Designing a small helical binder for YxaF

The site on the bacterial protein YxaF, a putative helix-turn-helix transcriptional regulator, poses an awkward chemical problem. Its helices display many acidic side chains, mixed with histidines, arginines and a few hydrophobic groups. A binder has to cover the greasy parts without burying charges that have no partner.

The target sequence is: MSDRHDVVPILAGVFRDHGFDGSSLAVISRCTGLGKGSLYHYFPRGKQEMAEAVLDDVELWFHHNVFEPLRHGDDAASTTHDMFEQTARYFRSNRLVCLFGAFTLGLERATFSSRVATHFTQWIEALTPVLQRLGHGDSAAELAEEIVAGIQGALVLARAFDDATRFDRVLARLEASAARVSAGVHA

The starting binder, 68 residues in three helices, is: MSLLEELREYLRENPGVSGDELERWFRERVKEHYRRYKEYHGDTSSNEAADRRVIDSLAAMKLRLLRQ

Here is the predicted structure of the unmutated complex.
Amino acid sequence: MSDRHDVVPILAGVFRDHGFDGSSLAVISRCTGLGKGSLYHYFPRGKQEMAEAVLDDVELWFHHNVFEPLRHGDDAASTTHDMFEQTARYFRSNRLVCLFGAFTLGLERATFSSRVATHFTQWIEALTPVLQRLGHGDSAAELAEEIVAGIQGALVLARAFDDATRFDRVLARLEASAARVSAGVHA
Amino acid sequence: MSLLEELREYLRENPGVSGDELERWFRERVKEHYRRYKEYHGDTSSNEAADRRVIDSLAAMKLRLLRQ
């Protein structure tokens, strides 16, 4: 292990498996193969900086594959579909864990709260204009929030039932709700 | 070093830096992190306009977080 970029993906796995609070330096040292001195060389501020570096990579992925395509996609229907496809691909490749969701659950939740709120706000705000163009009008922002929340719920249910097909089915229902204008699940 | 820590360190070393200079400097840091990220993940794709939008969007987000 000769570069901090080699360590960050291993750390992401550790944080997905153990959460922030459960990822002791001993666990991190074992999983990375690096002693504490080497870890502090790459991450002088310790575990908090390790988590920040992991989130930097996740944020890069979401900006590239989700947020900017939503903001700049021409066709609203294909743009929406592509978002669901990329989201499914991402979480299936990442143990069905959203680190932004996970980092709100521990003793250190205040440390990450602004960053987590910004992540979900960006997703909702990027998706809303796309849903408006699909014909959802004034309901577009509420639907965007329901979709972003539903993706989190899908991850929770898939892990709770140990059933990845449940994640897929919930996402399909969420995509169907985006595609259904005026006949959605309005009350 | 995380991108937010790089920002904090730059501000400590350059306390009089203008907002425009800070943004230009930080955008280059985000660009470098993005390039290394793509290298690590084996992503050889290149679309300069799309890459620039990602870099600008992420840099703006991080600067807003710092100002909060």

All structures and effects here come from computation, not experiment. Each round mutates one binder residue in the current lead, initially the starting design, and the partners named for it belong to the target.

Does Val54Leu weaken the interaction? Val54, in helix 3, rests against His63, His64 and Glu68. Prediction: yes, it weakens it. No reliable bound arrangement emerges, perhaps because the longer leucine does not fit where valine sits.

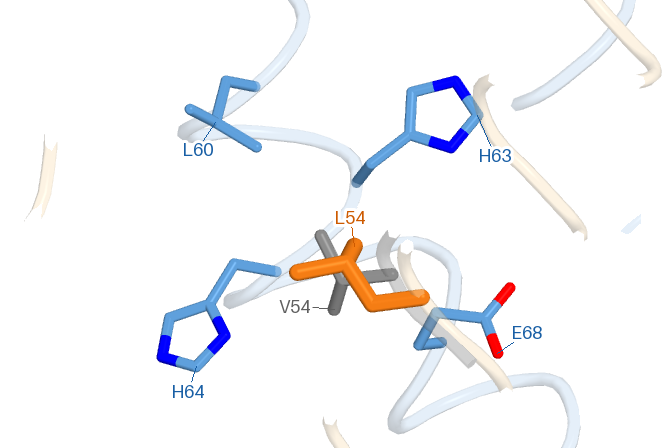
Val54Leu near target Leu60, His63, His64 and Glu68, with the old side chain gray, the new one orange and target residues blue. Dashes in these pictures mark polar contacts in a single prediction; the text goes by what most predictions agree on, which may be fewer bonds.

Would the Ser57Gly variant bind less well than the current lead? Ser57, in helix 3, hydrogen-bonds to His63, Glu68 and Arg71. Prediction: yes, less well. The model cannot place the binder with confidence. Glycine removes the hydroxyl and tends to loosen helices, and either could matter.

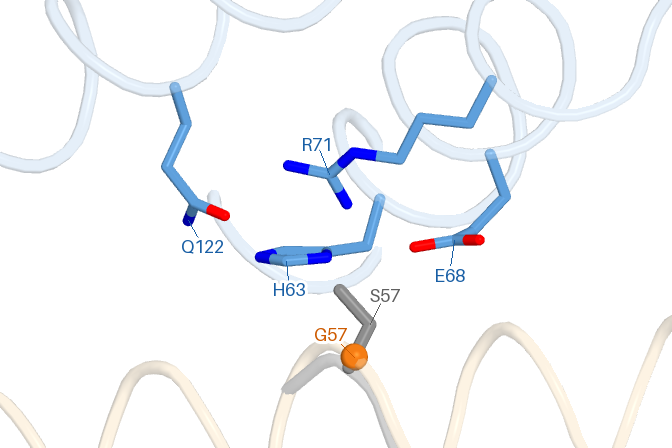
Ser57Gly with target His63, Glu68, Arg71 and Gln122.

What consequence does Leu4Ala have for binding? Leu4, in helix 1, only grazes Arg115. Prediction: binding becomes weaker. The binder's placement turns uncertain. So slight a contact hardly explains this, though the leucine may support the binder's own fold.

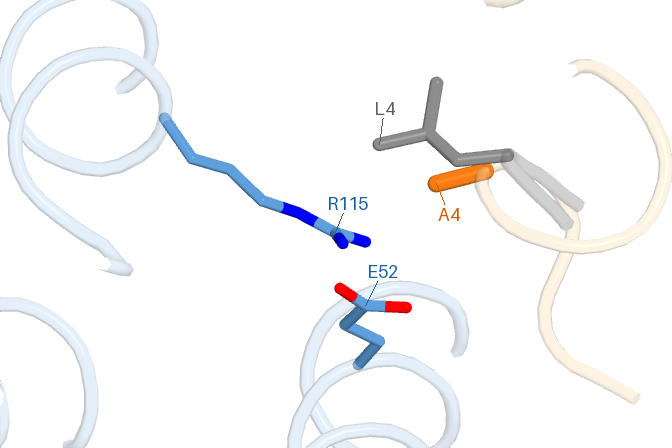
Leu4Ala with target Glu52 and Arg115.

Does Tyr40Val weaken the interaction? Tyr40, in helix 2, lies against His5 and Pro9. Prediction: no, the interaction tightens, and this variant becomes the lead. Valine keeps both contacts, although the binder's Met1 and Ser2 each lose a backbone hydrogen bond. A compact side chain seems sufficient here, but the contacts do not show why it does better.

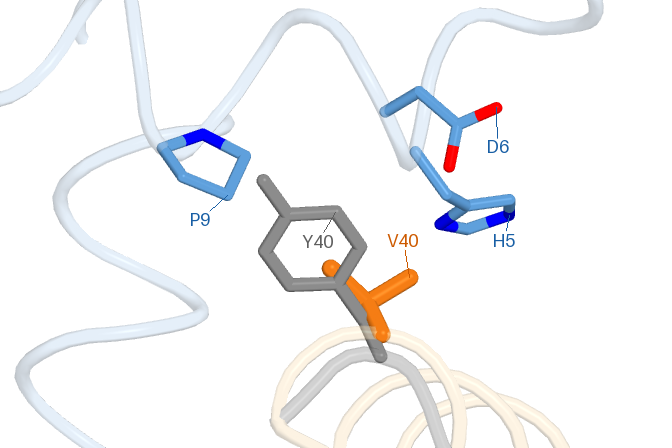
Tyr40Val with target His5, Asp6 and Pro9.

Would Lys62Leu make the binder hold less well? Lys62, in helix 3, forms salt bridges with Asp56 and Glu59, close to the like-charged Arg115. Prediction: yes, far less well. No dependable complex is found. Pairing with two carboxylates probably outweighs any repulsion from the arginine, and leucine offers them no charge.

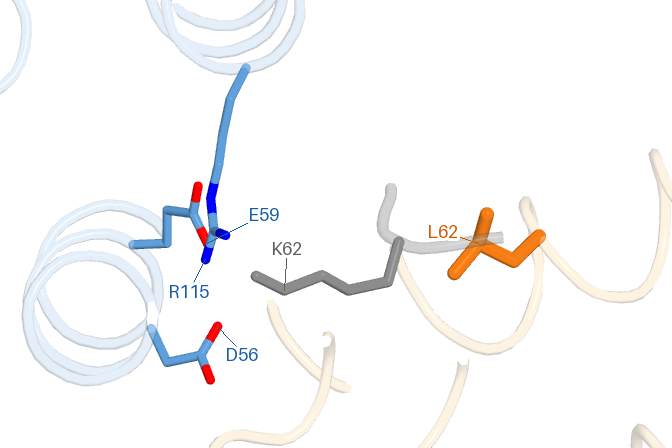
Lys62Leu laid onto the earlier design's pose, with target Asp56, Glu59 and Arg115.

What does Leu65Gln do to binding? Leu65, late in helix 3, nestles against Ser114, Arg115 and Thr118. Prediction: binding becomes much weaker. Glutamine only brushes those three, and the binder's Leu58 loses touch with Glu59. Although these target residues are polar, their carbon atoms apparently make a good seat for a hydrophobic group.

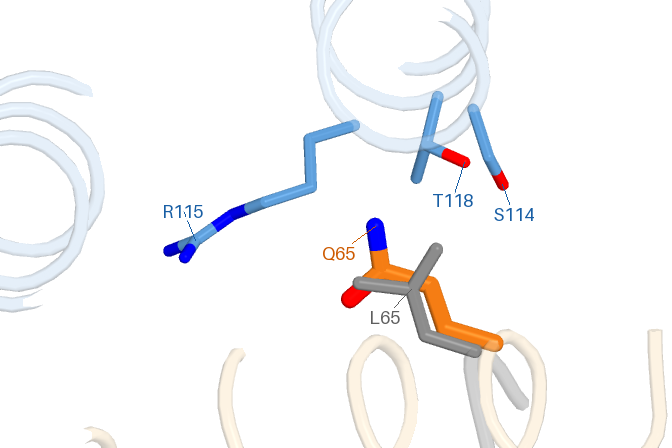
Leu65Gln with target Ser114, Arg115 and Thr118.

Does Tyr37Phe loosen the complex? Tyr37, in helix 2, sits on Asp57 and Leu60. Prediction: no, it tightens, and the mutation joins Val40 in the lead. Phenylalanine keeps both contacts and adds Trp61, while the binder's Met1 regains its hydrogen bond to Arg4 and its Asp43 gains one to His64. Without the hydroxyl, the ring likely settles better against the leucine and tryptophan.

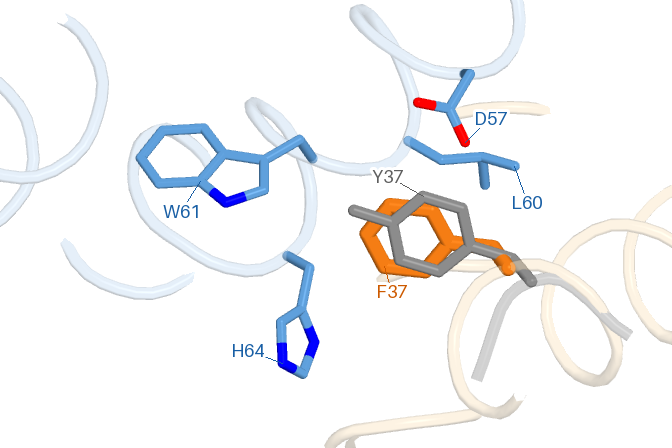
Tyr37Phe with target Asp57, Leu60, Trp61 and His64.

Would the Leu58Tyr variant bind less well than the current lead? Leu58, in helix 3, presses against Glu59, Leu60 and His63. Prediction: no, about as well, so the lead keeps leucine. Tyrosine preserves that packing and adds hydrogen bonds to Asp56 and Glu59. However, the binder's Tyr34 slips off Leu60 and its Ser57 loses contacts with Glu68 and Arg71, so gains and losses may cancel.

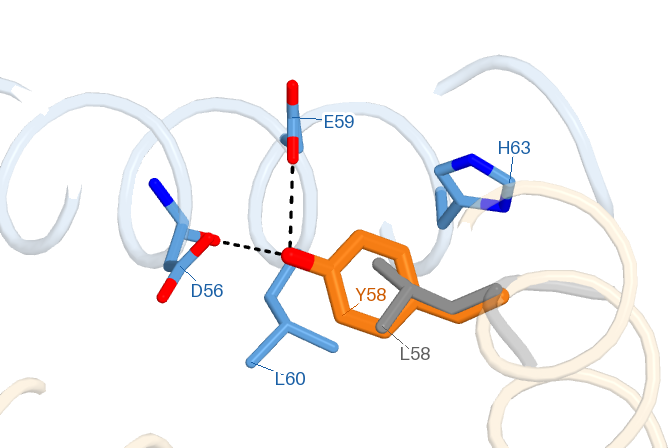
Leu58Tyr with target Asp56, Glu59, Leu60 and His63.

What consequence does Tyr34Phe have? Tyr34, in helix 2, covers Leu60 and His64 and hydrogen-bonds to the histidine. Prediction: binding becomes stronger, and Phe34 is carried forward. The ring keeps both packing partners and gives up the hydrogen bond. That bond may not have repaid the cost of taking a hydroxyl out of water.

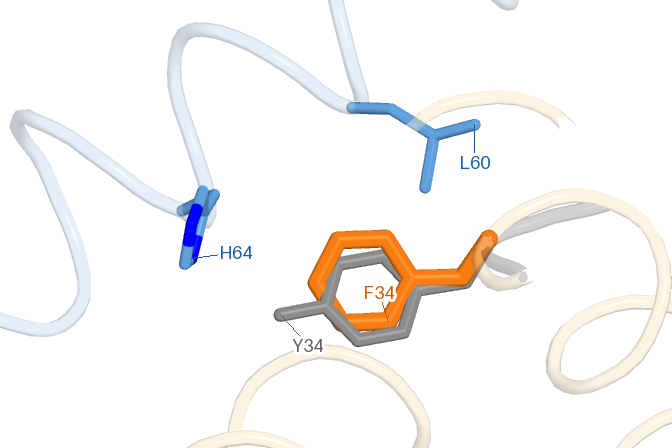
Tyr34Phe with target Leu60 and His64.

Does Lys38Glu weaken the interaction? Lys38, in helix 2, makes only glancing contact with His64. Prediction: yes, greatly. The model finds no convincing binding mode. Adding negative charge near an acidic surface could hurt, but so could simply losing something lysine does within the binder.

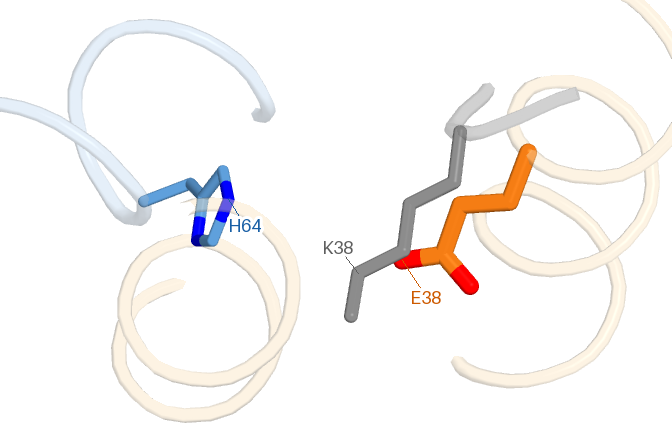
Lys38Glu laid onto the earlier design's pose, with target His64.

Would Leu3Tyr bind less well than the current lead? Leu3, at the start of helix 1, leans on Asp56 and hydrogen-bonds to it through the backbone. Prediction: yes, far less well. Tyrosine keeps both contacts, but the binder's Glu5 now lies near the like-charged Glu52, and its His33 gains contacts while its His41 loses one. The ring may nudge the binder out of position, though these shifts do not clearly explain so large a drop.

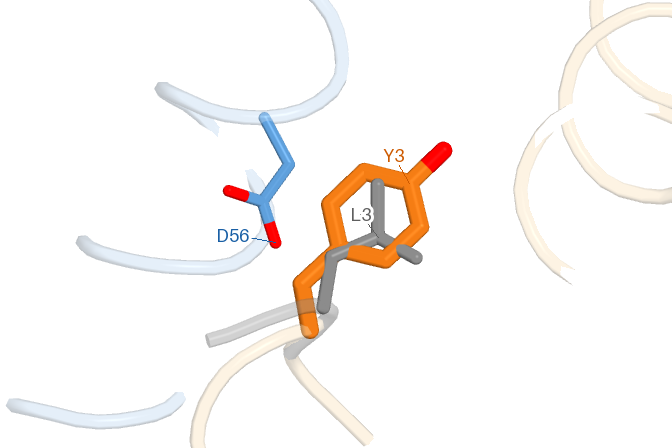
Leu3Tyr with target Asp56.

How does Ser45Asp affect binding? Ser45, in the loop after helix 2, just reaches His64. Prediction: binding becomes much weaker. Aspartate finds no lasting partner. The lost contact is too faint to account for this, and the extra negative charge or a disturbed loop may be responsible.

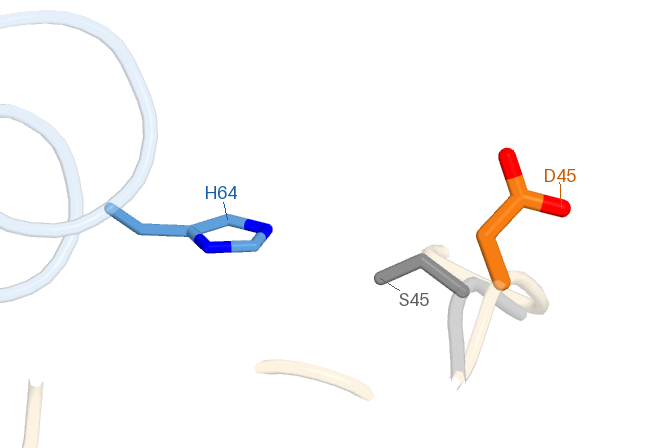
Ser45Asp with target His64.

Does Leu58Ala weaken the interaction? Leu58 still spans Glu59, Leu60 and His63. Prediction: yes, severely. Alanine reaches only His63, and the binder's Phe37 and Arg36 also lose contacts. Since tyrosine is tolerated here, the position seems to need enough bulk to cover the patch around Leu60.

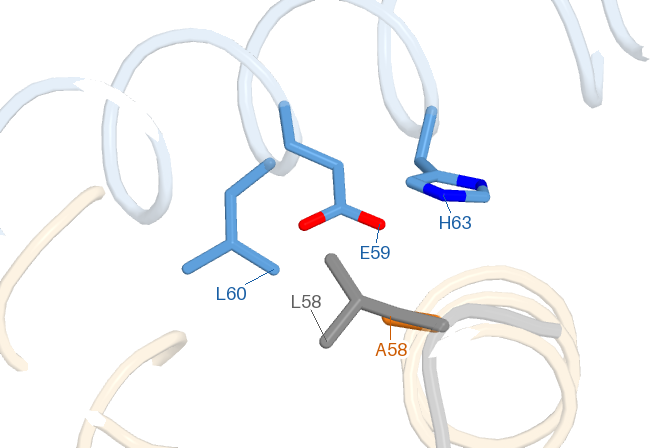
Leu58Ala with target Glu59, Leu60 and His63.

Would the Leu65Arg variant bind less well? In the current lead, Leu65 rests on Ser114 and Arg115. Prediction: yes, much less well. Arginine merely skims those two and Glu59, and the binder's Gln68 loses its hydrogen bond to Ser114. Like glutamine, it probably cannot reproduce leucine's snug nonpolar fit, and it also brings a positive charge toward Arg115.

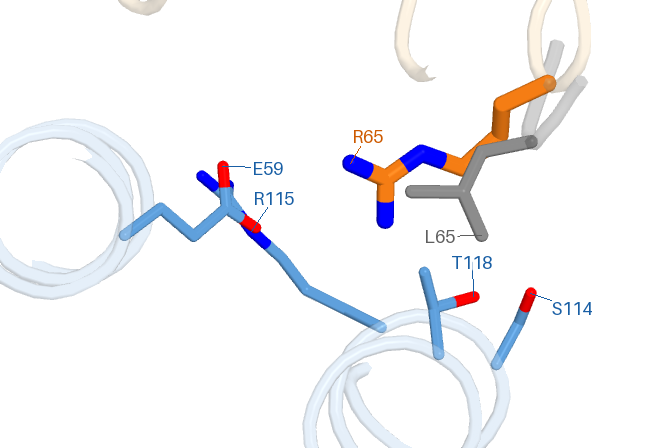
Leu65Arg with target Glu59, Ser114, Arg115 and Thr118.

What consequence does Phe34Ile have? Phe34 lies across Leu60 and His64. Prediction: binding becomes far weaker. Isoleucine holds Leu60 but misses His64, and the binder's His41 leaves Asp57 as its His33 moves in. Both tyrosine and phenylalanine reach the histidine, suggesting that the length and flat face of a ring matter beyond hydrophobicity alone.

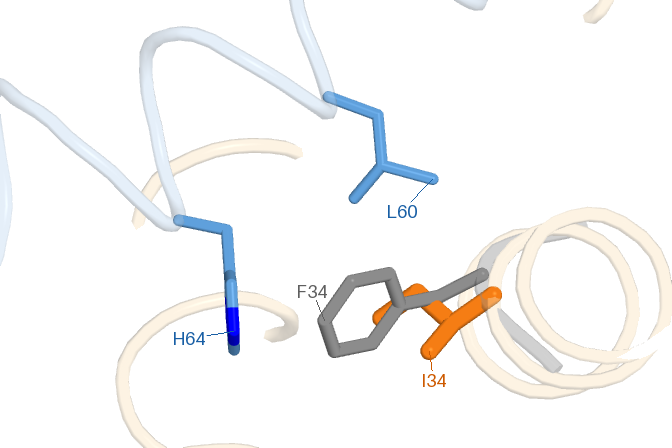
Phe34Ile with target Leu60 and His64.

Does Arg36Glu weaken the interaction? Arg36, in helix 2, touches His5 and now forms salt bridges with Asp3 and Asp6. Prediction: yes, it weakens it. Glutamate stays against His5 and hydrogen-bonds to it, but both salt bridges disappear. The new bond is probably poor compensation for putting an acid beside two aspartates.

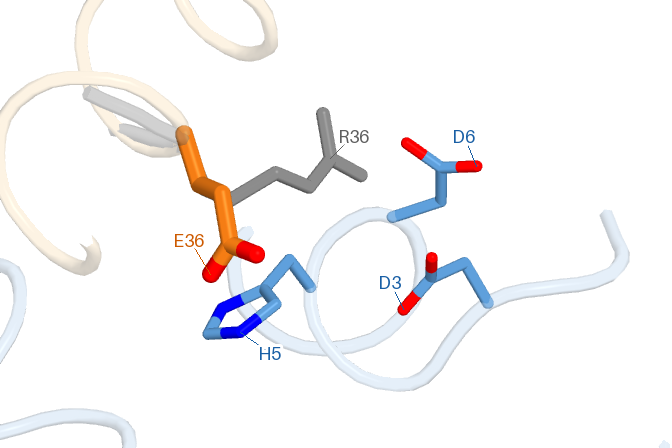
Arg36Glu with target Asp3, His5 and Asp6.

Would Lys38Tyr bind less well than the current lead? Lys38 again has just its faint contact with His64. Prediction: yes, far less well. The binder has no trustworthy placement. A neutral ring fares as badly as glutamate, so added negative charge cannot be the whole story. Lysine's charge or flexibility may matter, but its contacts leave the reason open.

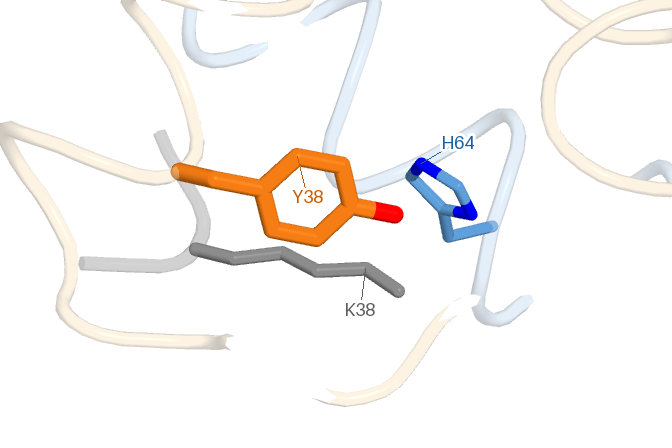
Lys38Tyr with target His64.

The best design combines Tyr40Val, Tyr37Phe and Tyr34Phe, all in helix 2. It is predicted to bind far better than the starting design, with a confidently modelled interface.

Its sequence is: MSLLEELREYLRENPGVSGDELERWFRERVKEHFRRFKEVHGDTSSNEAADRRVIDSLAAMKLRLLRQ

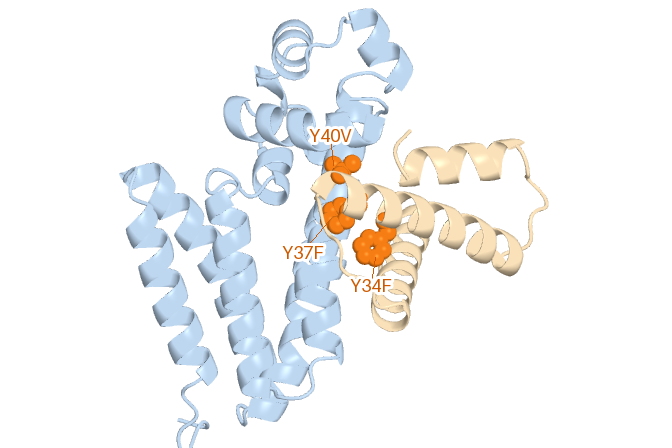
The final complex, with the target pale blue, the binder pale orange and side chains that differ from the start as orange spheres.

What the predictions favor on this target is close nonpolar packing, flanked by well-placed polar partners. Around the target's Leu60, Trp61, His63 and His64, they prefer phenylalanine to tyrosine at binder positions 34 and 37, a large side chain such as leucine or tyrosine at 58, and valine over leucine at 54. Toward the edges, they favor a compact valine at 40 against the target's His5 and Pro9, and leucine at 65 against its Ser114 and Arg115.

Among the binder's polar residues, they favor keeping Lys62 opposite the target's Asp56 and Glu59, Arg36 opposite its Asp3 and Asp6, and Ser57 among its His63, Glu68 and Arg71. They argue against new acids at binder positions 36, 38 and 45, polar side chains at 65, and losing the ring at 34 or the bulk at 58. The binder's Leu3, Leu4, Lys38 and Ser45 also look best left alone, since a residue with few target contacts can still be costly to change.